The surface this binder covers runs from a group of strands, across loops, to helices bearing both nonpolar and charged side chains. It belongs to a bacterial CarD-like/TRCF RNAP-interacting domain-containing protein.

Target sequence: MHSLKIGDKVIYPAQGLGIIEDIQEESYNGQSIRTFHIRLKCNNTLVVIPSNSAAEIGLRRPVSQKDVNKFFQFLRKCAVDISTDWKDRYKENFDLMKSGQLEDIAVVFKTLFLLSQTKPLSFREKKMLEKSRELIISELAASSCLSPDKISTRLDQCLSSCLKDLKMGPAF

The starting design is a 68-residue minibinder: GSKKDKIVKPPPPPEKYRDLTIFYLRKYLKKSTIEQIEYILELAEDDPFFLSEEQVEIVKEELNRKKQ

Here is the predicted structure of the unmutated complex.
Amino acid sequence: MHSLKIGDKVIYPAQGLGIIEDIQEESYNGQSIRTFHIRLKCNNTLVVIPSNSAAEIGLRRPVSQKDVNKFFQFLRKCAVDISTDWKDRYKENFDLMKSGQLEDIAVVFKTLFLLSQTKPLSFREKKMLEKSRELIISELAASSCLSPDKISTRLDQCLSSCLKDLKMGPAF
Amino acid sequence: GSKKDKIVKPPPPPEKYRDLTIFYLRKYLKKSTIEQIEYILELAEDDPFFLSEEQVEIVKEELNRKKQ
Repeated sequence: MHSLKIGDKVIYPAQGLGIIEDIQEESYNGQSIRTFHIRLKCNNTLVVIPSNSAAEIGLRRPVSQKDVNKFFQFLRKCAVDISTDWKDRYKENFDLMKSGQLEDIAVVFKTLFLLSQTKPLSFREKKMLEKSRELIISELAASSCLSPDKISTRLDQCLSSCLKDLKMGPAF
Repeated sequence: GSKKDKIVKPPPPPEKYRDLTIFYLRKYLKKSTIEQIEYILELAEDDPFFLSEEQVEIVKEELNRKKQ
């Protein structure tokens, strides 16, 4: 993890965009531990994590502005599987969301969106679709000059193309 | 001034750091008001990634203690 400082934007796994609000020395089992205090934008809660474990916990910087176009290329082309059993699919998607990696979240988002076009989603799947969308929008907005509305529009356009491919079959 | 301004904890980190996460959760619950703890439970109901099932039970236990 490159040096993080107060005010830096970070991505916390499955919770999304946060801001480092403070860096402190705190006591744990009689030892002083340096900690990051991270304010999560989605719910305004505070997460406290050890600085020396931040990378292993999955804390990362938002993707760069250059990566925004690469993200949409990935979303357009990534393979998804909507044929598996609901319970197995939910568990796999839940684990992908927990990874905190943007491409894993994109796979969940695309999978659930395309599935929703063929049959109704369960309540939990609907919430996960909404969560994955919010995580993508918040990170890409933090990484770029684009507003959340512009990113939302690009997502819709990308998914419309993906849906068209699903109905006609991908080009080979 | 809202209940949101004073919410200090959580969400769950990766499983590897479970014990440390629970330690901080308990530490901050002791400082939290009943209203703040109730709000944490509302957030957990809306977001399955906010707290683990174990953490939800810990939060409920502390809420009950504070209401006694």

All structures and outcomes here are computed, and none comes from an assay. Each variant is built on and compared with the reference, meaning the best design so far.

Would glutamine in place of loop residue Lys4, with histidine in place of Leu43 in helix 2, make the binder hold the target any differently?

Result: Yes, it is predicted to bind more weakly. Lys4 only brushes target Arg39 and Asn44 in the reference, while Leu43 rests against target Asn43. The variant cannot be placed reliably, so its contacts offer no explanation.

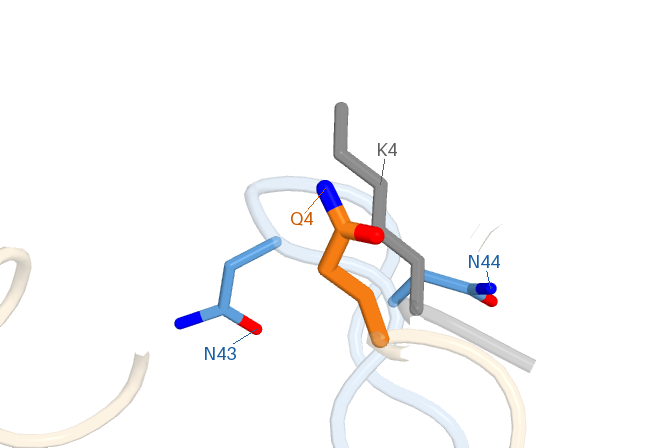
Glutamine in place of Lys4 near target Asn43 and Asn44, with the old side chain gray, the new one orange and target residues blue. Throughout, dashed lines are the polar contacts of just the one model drawn; the text counts only contacts that most of the models share.

What is the net effect of alanine in place of Lys6 and asparagine in place of Pro14, both in the binder's opening loop?

Result: A large predicted gain, and this variant becomes the reference. Lys6 has no stable partner, whereas Ala6 forms a backbone hydrogen bond with target Leu46, a strand residue. Asn14 gives up proline's packing against target Ile57 and just grazes target Glu56. The backbone pairing may outweigh packing lost here and elsewhere, but neither edit is tested alone.

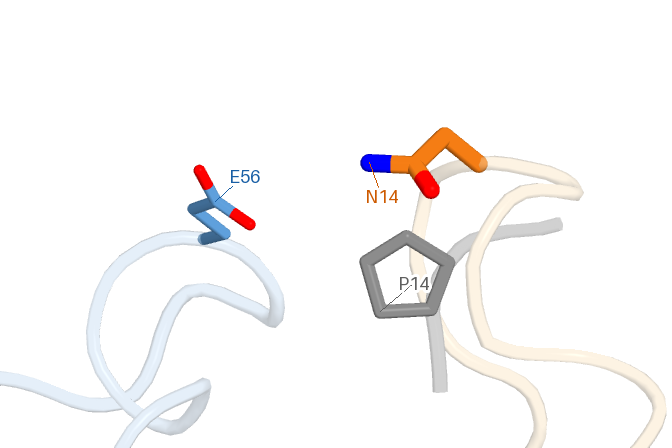
Asparagine in place of Pro14 near target Glu56, with the old binder overlaid on the new pose.

Would you regret ordering tyrosine in place of Ala6, with glycine in place of Leu20 in helix 1?

Result: Probably; predicted binding gets worse. Tyr6 loses the backbone bond to target Leu46. Gly20 makes a backbone hydrogen bond to target Tyr28, but has no side chain to replace leucine's packing against that residue and target Pro50. Either loss could matter.

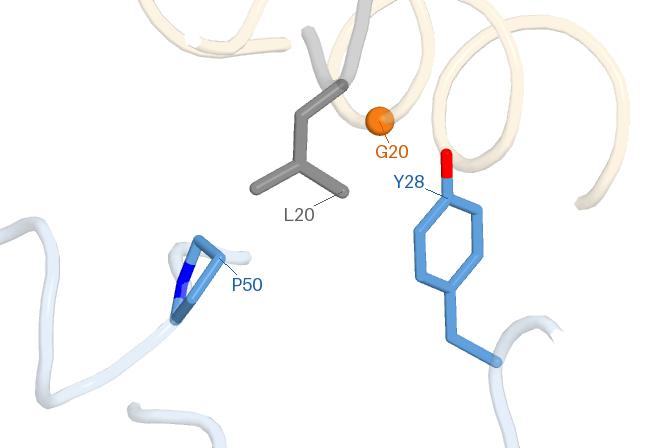
Glycine in place of Leu20, beside target Tyr28 and Pro50.

Would arginine in place of Lys16, in the opening loop, be worth keeping?

Result: No, modelled binding declines. Both positively charged side chains form a salt bridge with target Glu56, and binder Phe50 even gains contact with target Thr45. The contacts do not explain the decline.

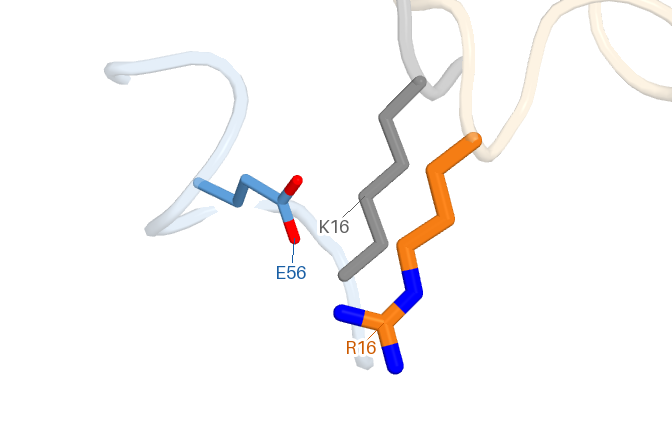
Arginine in place of Lys16, beside target Glu56.

Would binding differ with asparagine in place of Asp19 in helix 1 and glutamate in place of Asp47, just after helix 2?

Result: Yes, it is predicted to be far weaker. Binder position 19 skims target Tyr28 either way. Asp47 has a salt bridge with target Lys131, which Glu47 loses despite carrying the same charge. Side-chain length may therefore matter here, though the paired edits leave the cause uncertain.

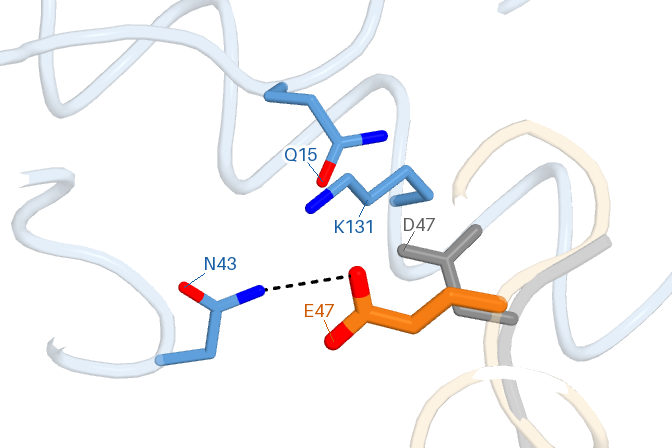
Glutamate in place of Asp47, with target Gln15, Asn43 and Lys131.

What does valine in place of loop residue Ile7 do to binding overall?

Result: A net loss is predicted. Ile7 lies against target Leu46, which valine, one carbon smaller, hardly reaches. This nonpolar contact seems to need the extra length.

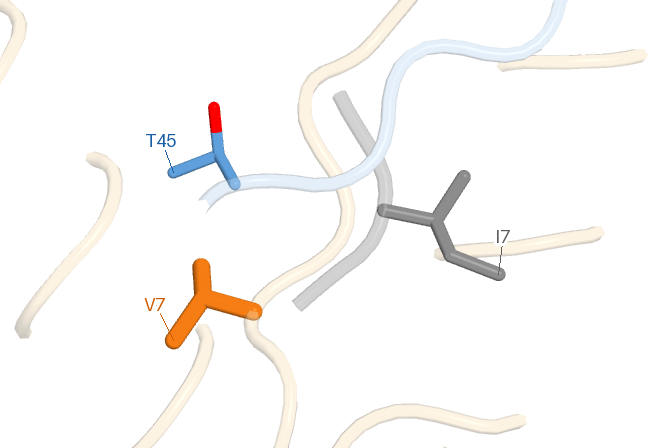
Valine in place of Ile7 near target Thr45, with the old binder overlaid on the new pose.

Is valine in place of Lys9, further along that loop, an edit you would regret?

Result: No, predicted binding improves greatly, and Val9 joins the reference. Lys9 lies along target Val47, Val48 and Ile49 and hydrogen-bonds to the Val48 backbone. Val9 itself makes little contact, but binder Val8 now meets target Val47 and pairs backbones with target Val48, while binder Pro10 reaches target Ile49. Valine favors extended backbones, which may help its neighbors settle along the strand.

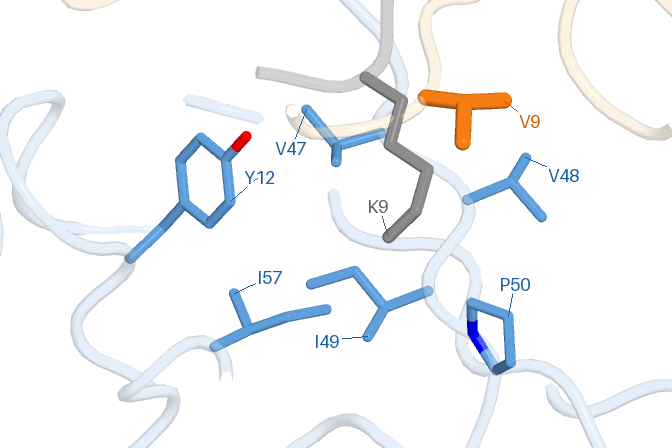
Valine in place of Lys9, with target residues including Val47, Val48 and Ile49.

If aspartate in place of Phe23 in helix 1 were adopted, would it be worth keeping?

Result: Not especially; computed binding barely changes, and the reference keeps Phe23. Both residues sit against target Tyr28, and aspartate adds a hydrogen bond to it, perhaps offsetting the loss of the aromatic ring.

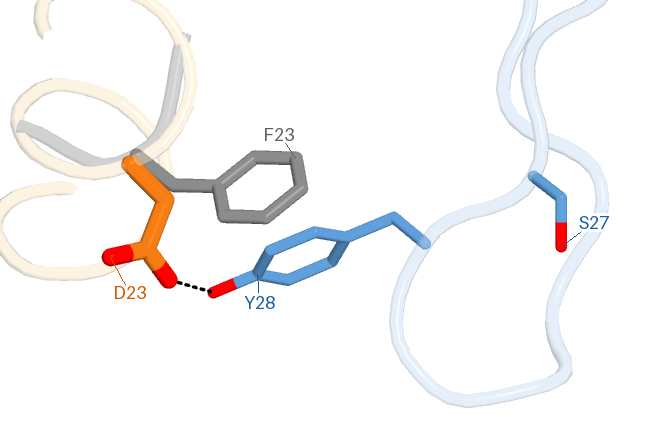
Aspartate in place of Phe23, beside target Ser27 and Tyr28.

Would lysine in place of Asp5 and methionine in place of Ile7, both in the opening loop, alter binding?

Result: Yes, it is expected to weaken. Binder position 5 stays at the fringe of target Arg39, and Met7 retains contact with target Leu46. A positive charge near arginine or methionine's flexibility could be costly, but the contacts do not settle it.

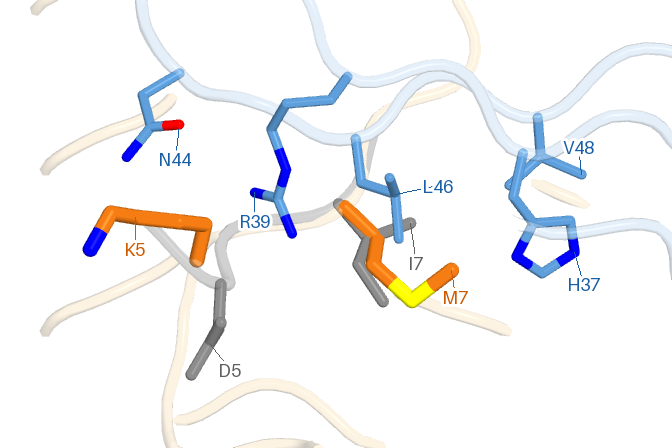
Methionine in place of Ile7 and lysine in place of Asp5, with target residues including Arg39 and Leu46.

What is the net effect of glutamate in place of Asp19 in helix 1?

Result: Essentially none is predicted, so Asp19 stays. Either acid only skims target Tyr28. This tolerance hints that the earlier paired loss comes from Glu47, although Asn19 is never tested alone.

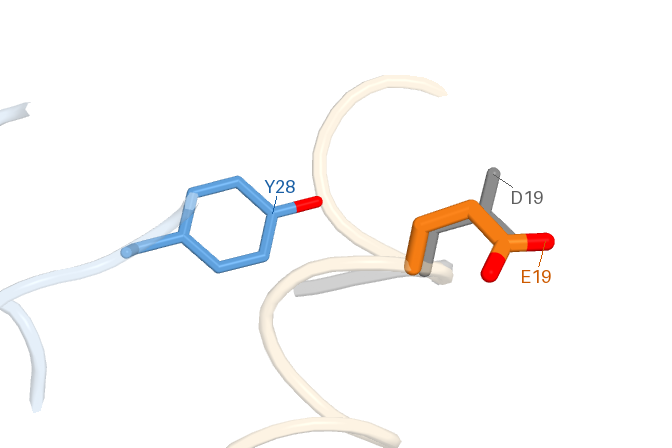
Glutamate in place of Asp19, near target Tyr28.

Would you regret glutamate in place of loop residue Ala6, together with valine in place of Leu43 in helix 2?

Result: Probably; modelled binding gets much worse. Glu6 keeps the backbone bond to target Leu46 and adds contact with target Thr45, while Val43 still meets target Asn43. However, binder Val8 loses its bond to target Val48, and binder Pro10 leaves target Ile49 and Ile57. The cost may lie in how the loop sits.

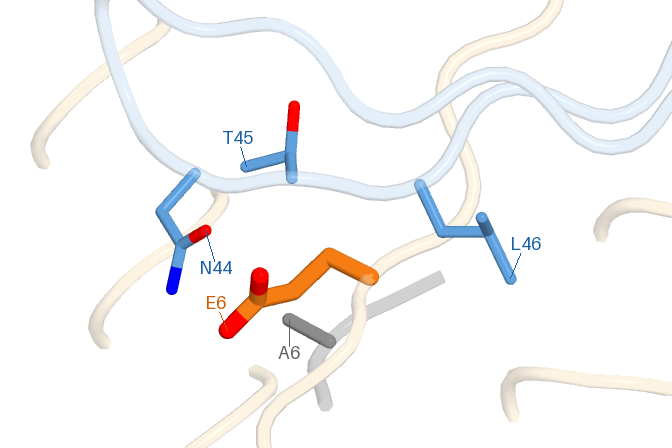
Glutamate in place of Ala6, with target Asn44, Thr45 and Leu46.

Would the neighboring loop edits valine in place of Ile7 and glutamate in place of Val8 be worth adopting?

Result: No, predicted binding falls sharply. Val7 again loses close contact with target Leu46. Glu8 gives up valine's packing against target Val47 and its backbone bonds to target Leu46 and Val48. A charge on this nonpolar stretch plausibly adds to the penalty of Val7.

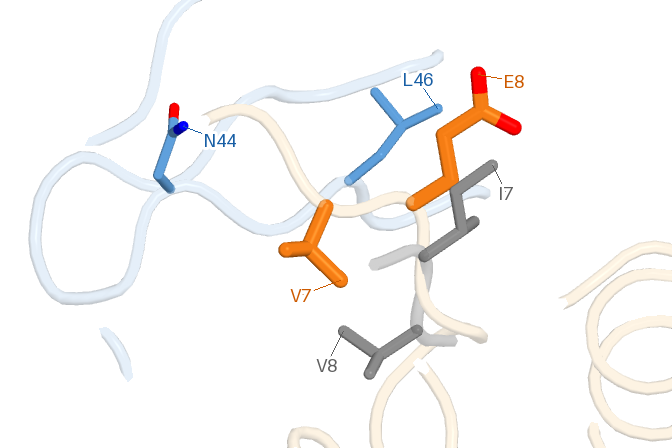
Glutamate in place of Val8 and valine in place of Ile7 near target Asn44 and Leu46, with the old binder overlaid on the new pose.

Would asparagine in place of Pro13 and leucine in place of Phe50, in separate binder loops, change binding?

Result: Yes, it is predicted to strengthen, and both edits enter the reference. Binder Pro13 rests on target Glu56 and Ile57. Asn13 instead nestles against target Pro13 and Ser99, hydrogen-bonds to the Ser99 backbone and pairs backbones with target Ile57. Proline lacks a backbone NH, so replacing it may permit that pairing. Binder position 50 makes only glancing contact either way, but its share cannot be separated.

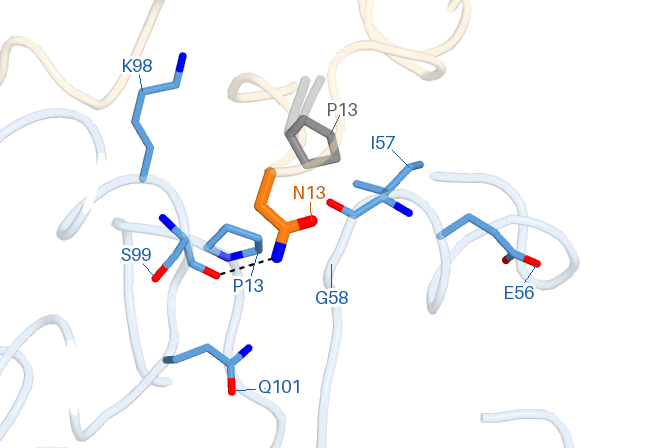
Asparagine in place of binder Pro13 near target Pro13, Ile57 and Ser99, with the old binder overlaid on the new pose.

What is the overall effect of leucine in place of Asn13 and tryptophan in place of Pro48, both loop residues?

Result: A large loss in computed binding. Leu13 lies on target Glu56 and Ile57 without asparagine's hydrogen bonds. Pro48 touches target Phe94, whereas Trp48 also spreads over target Met97, Lys98, Met128 and Lys131. The binder shifts position, and the broader packing apparently fails to repay what is lost.

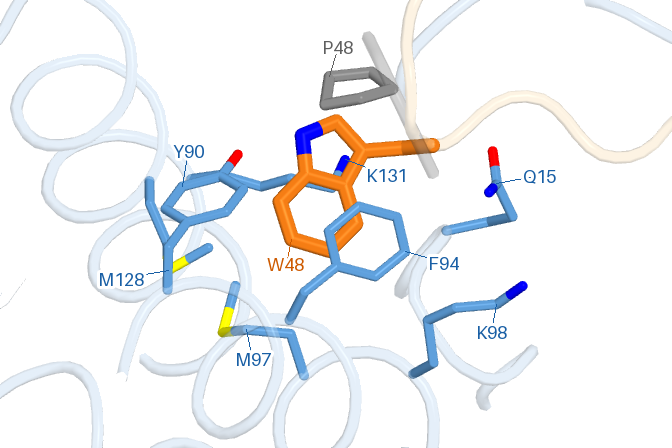
Tryptophan in place of Pro48, with target residues including Phe94, Met97 and Met128.

Would you regret ordering tryptophan in place of loop residue Val8, with glutamine in place of Asp46 in helix 2?

Result: Probably; predicted binding worsens. Trp8 keeps valine's backbone bond to target Leu46, adds one to target Val48 and packs against target Tyr12, Gln15, Leu40 and Val47. Yet binder Pro10 loses its hold on target Tyr12 and Gln15, and neutral Gln46 forfeits the salt bridge to target Lys127. Either loss might outweigh the gains.

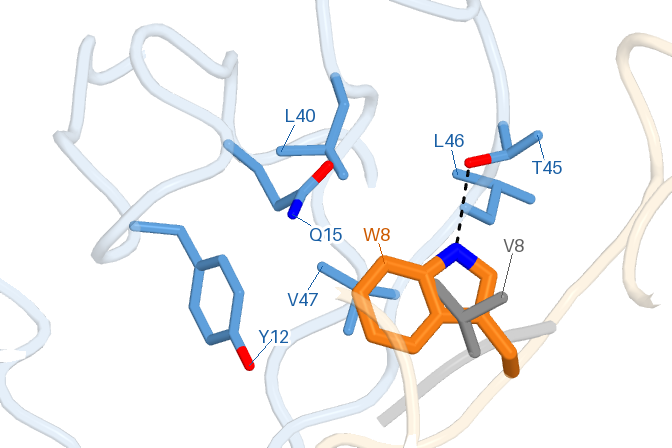
Tryptophan in place of Val8, with target residues including Tyr12, Gln15, Leu40 and Val47.

Would threonine in place of Pro11, within the binder's run of prolines, be worth keeping?

Result: No, modelled binding drops steeply. Pro11 merely grazes target Tyr12, and Thr11 does the same to target Lys98. Elsewhere, binder Ile7 leaves target Val48 and binder Thr21 leaves target Ile57, though other contacts form. Proline's rigidity may help hold the loop in shape.

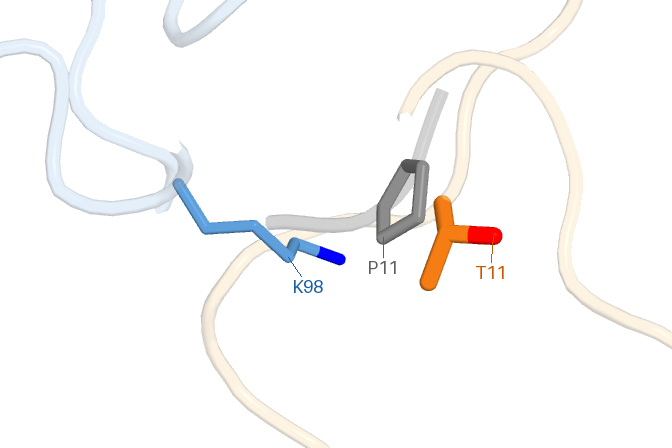
Threonine in place of Pro11, near target Lys98.

The best design overall carries Ala6, Val9, Asn13, Asn14 and Leu50. It is predicted to bind far better than the start, with a confidently modelled interface.

Final sequence: GSKKDAIVVPPPNNEKYRDLTIFYLRKYLKKSTIEQIEYILELAEDDPFLLSEEQVEIVKEELNRKKQ

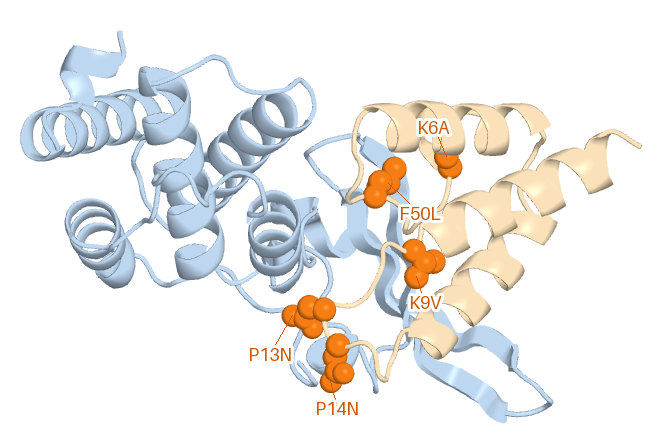
The whole final complex, with the target pale blue, the binder pale orange and side chains that differ from the start as orange spheres.

The predictions favor a binder loop lying along the target's strand. Binder Ala6 and Val8 pair backbones with target Leu46, Ile7 supplies nonpolar reach, and valine outperforms lysine at position 9. Further along, they favor Pro10 against target Tyr12, a rigid Pro11, and a hydrogen-bonding Asn13 beside target Ile57 and Ser99.

On the target's helices, binder Pro48 and Phe49 cover the nonpolar patch around target Phe94, while the short acids Asp46 and Asp47 pair with target Lys127 and Lys131. Binder Leu20 and Leu43 add packing, and positions 19 and 23 tolerate the acids tried.

The predictions argue against shortening Ile7, exchanging Pro11 for threonine or putting arginine at binder position 16. With less certainty, because the edits come in pairs, they also disfavor glutamate or large aromatics at binder positions 6 and 8, tryptophan at 48, and disturbing either aspartate's salt bridge.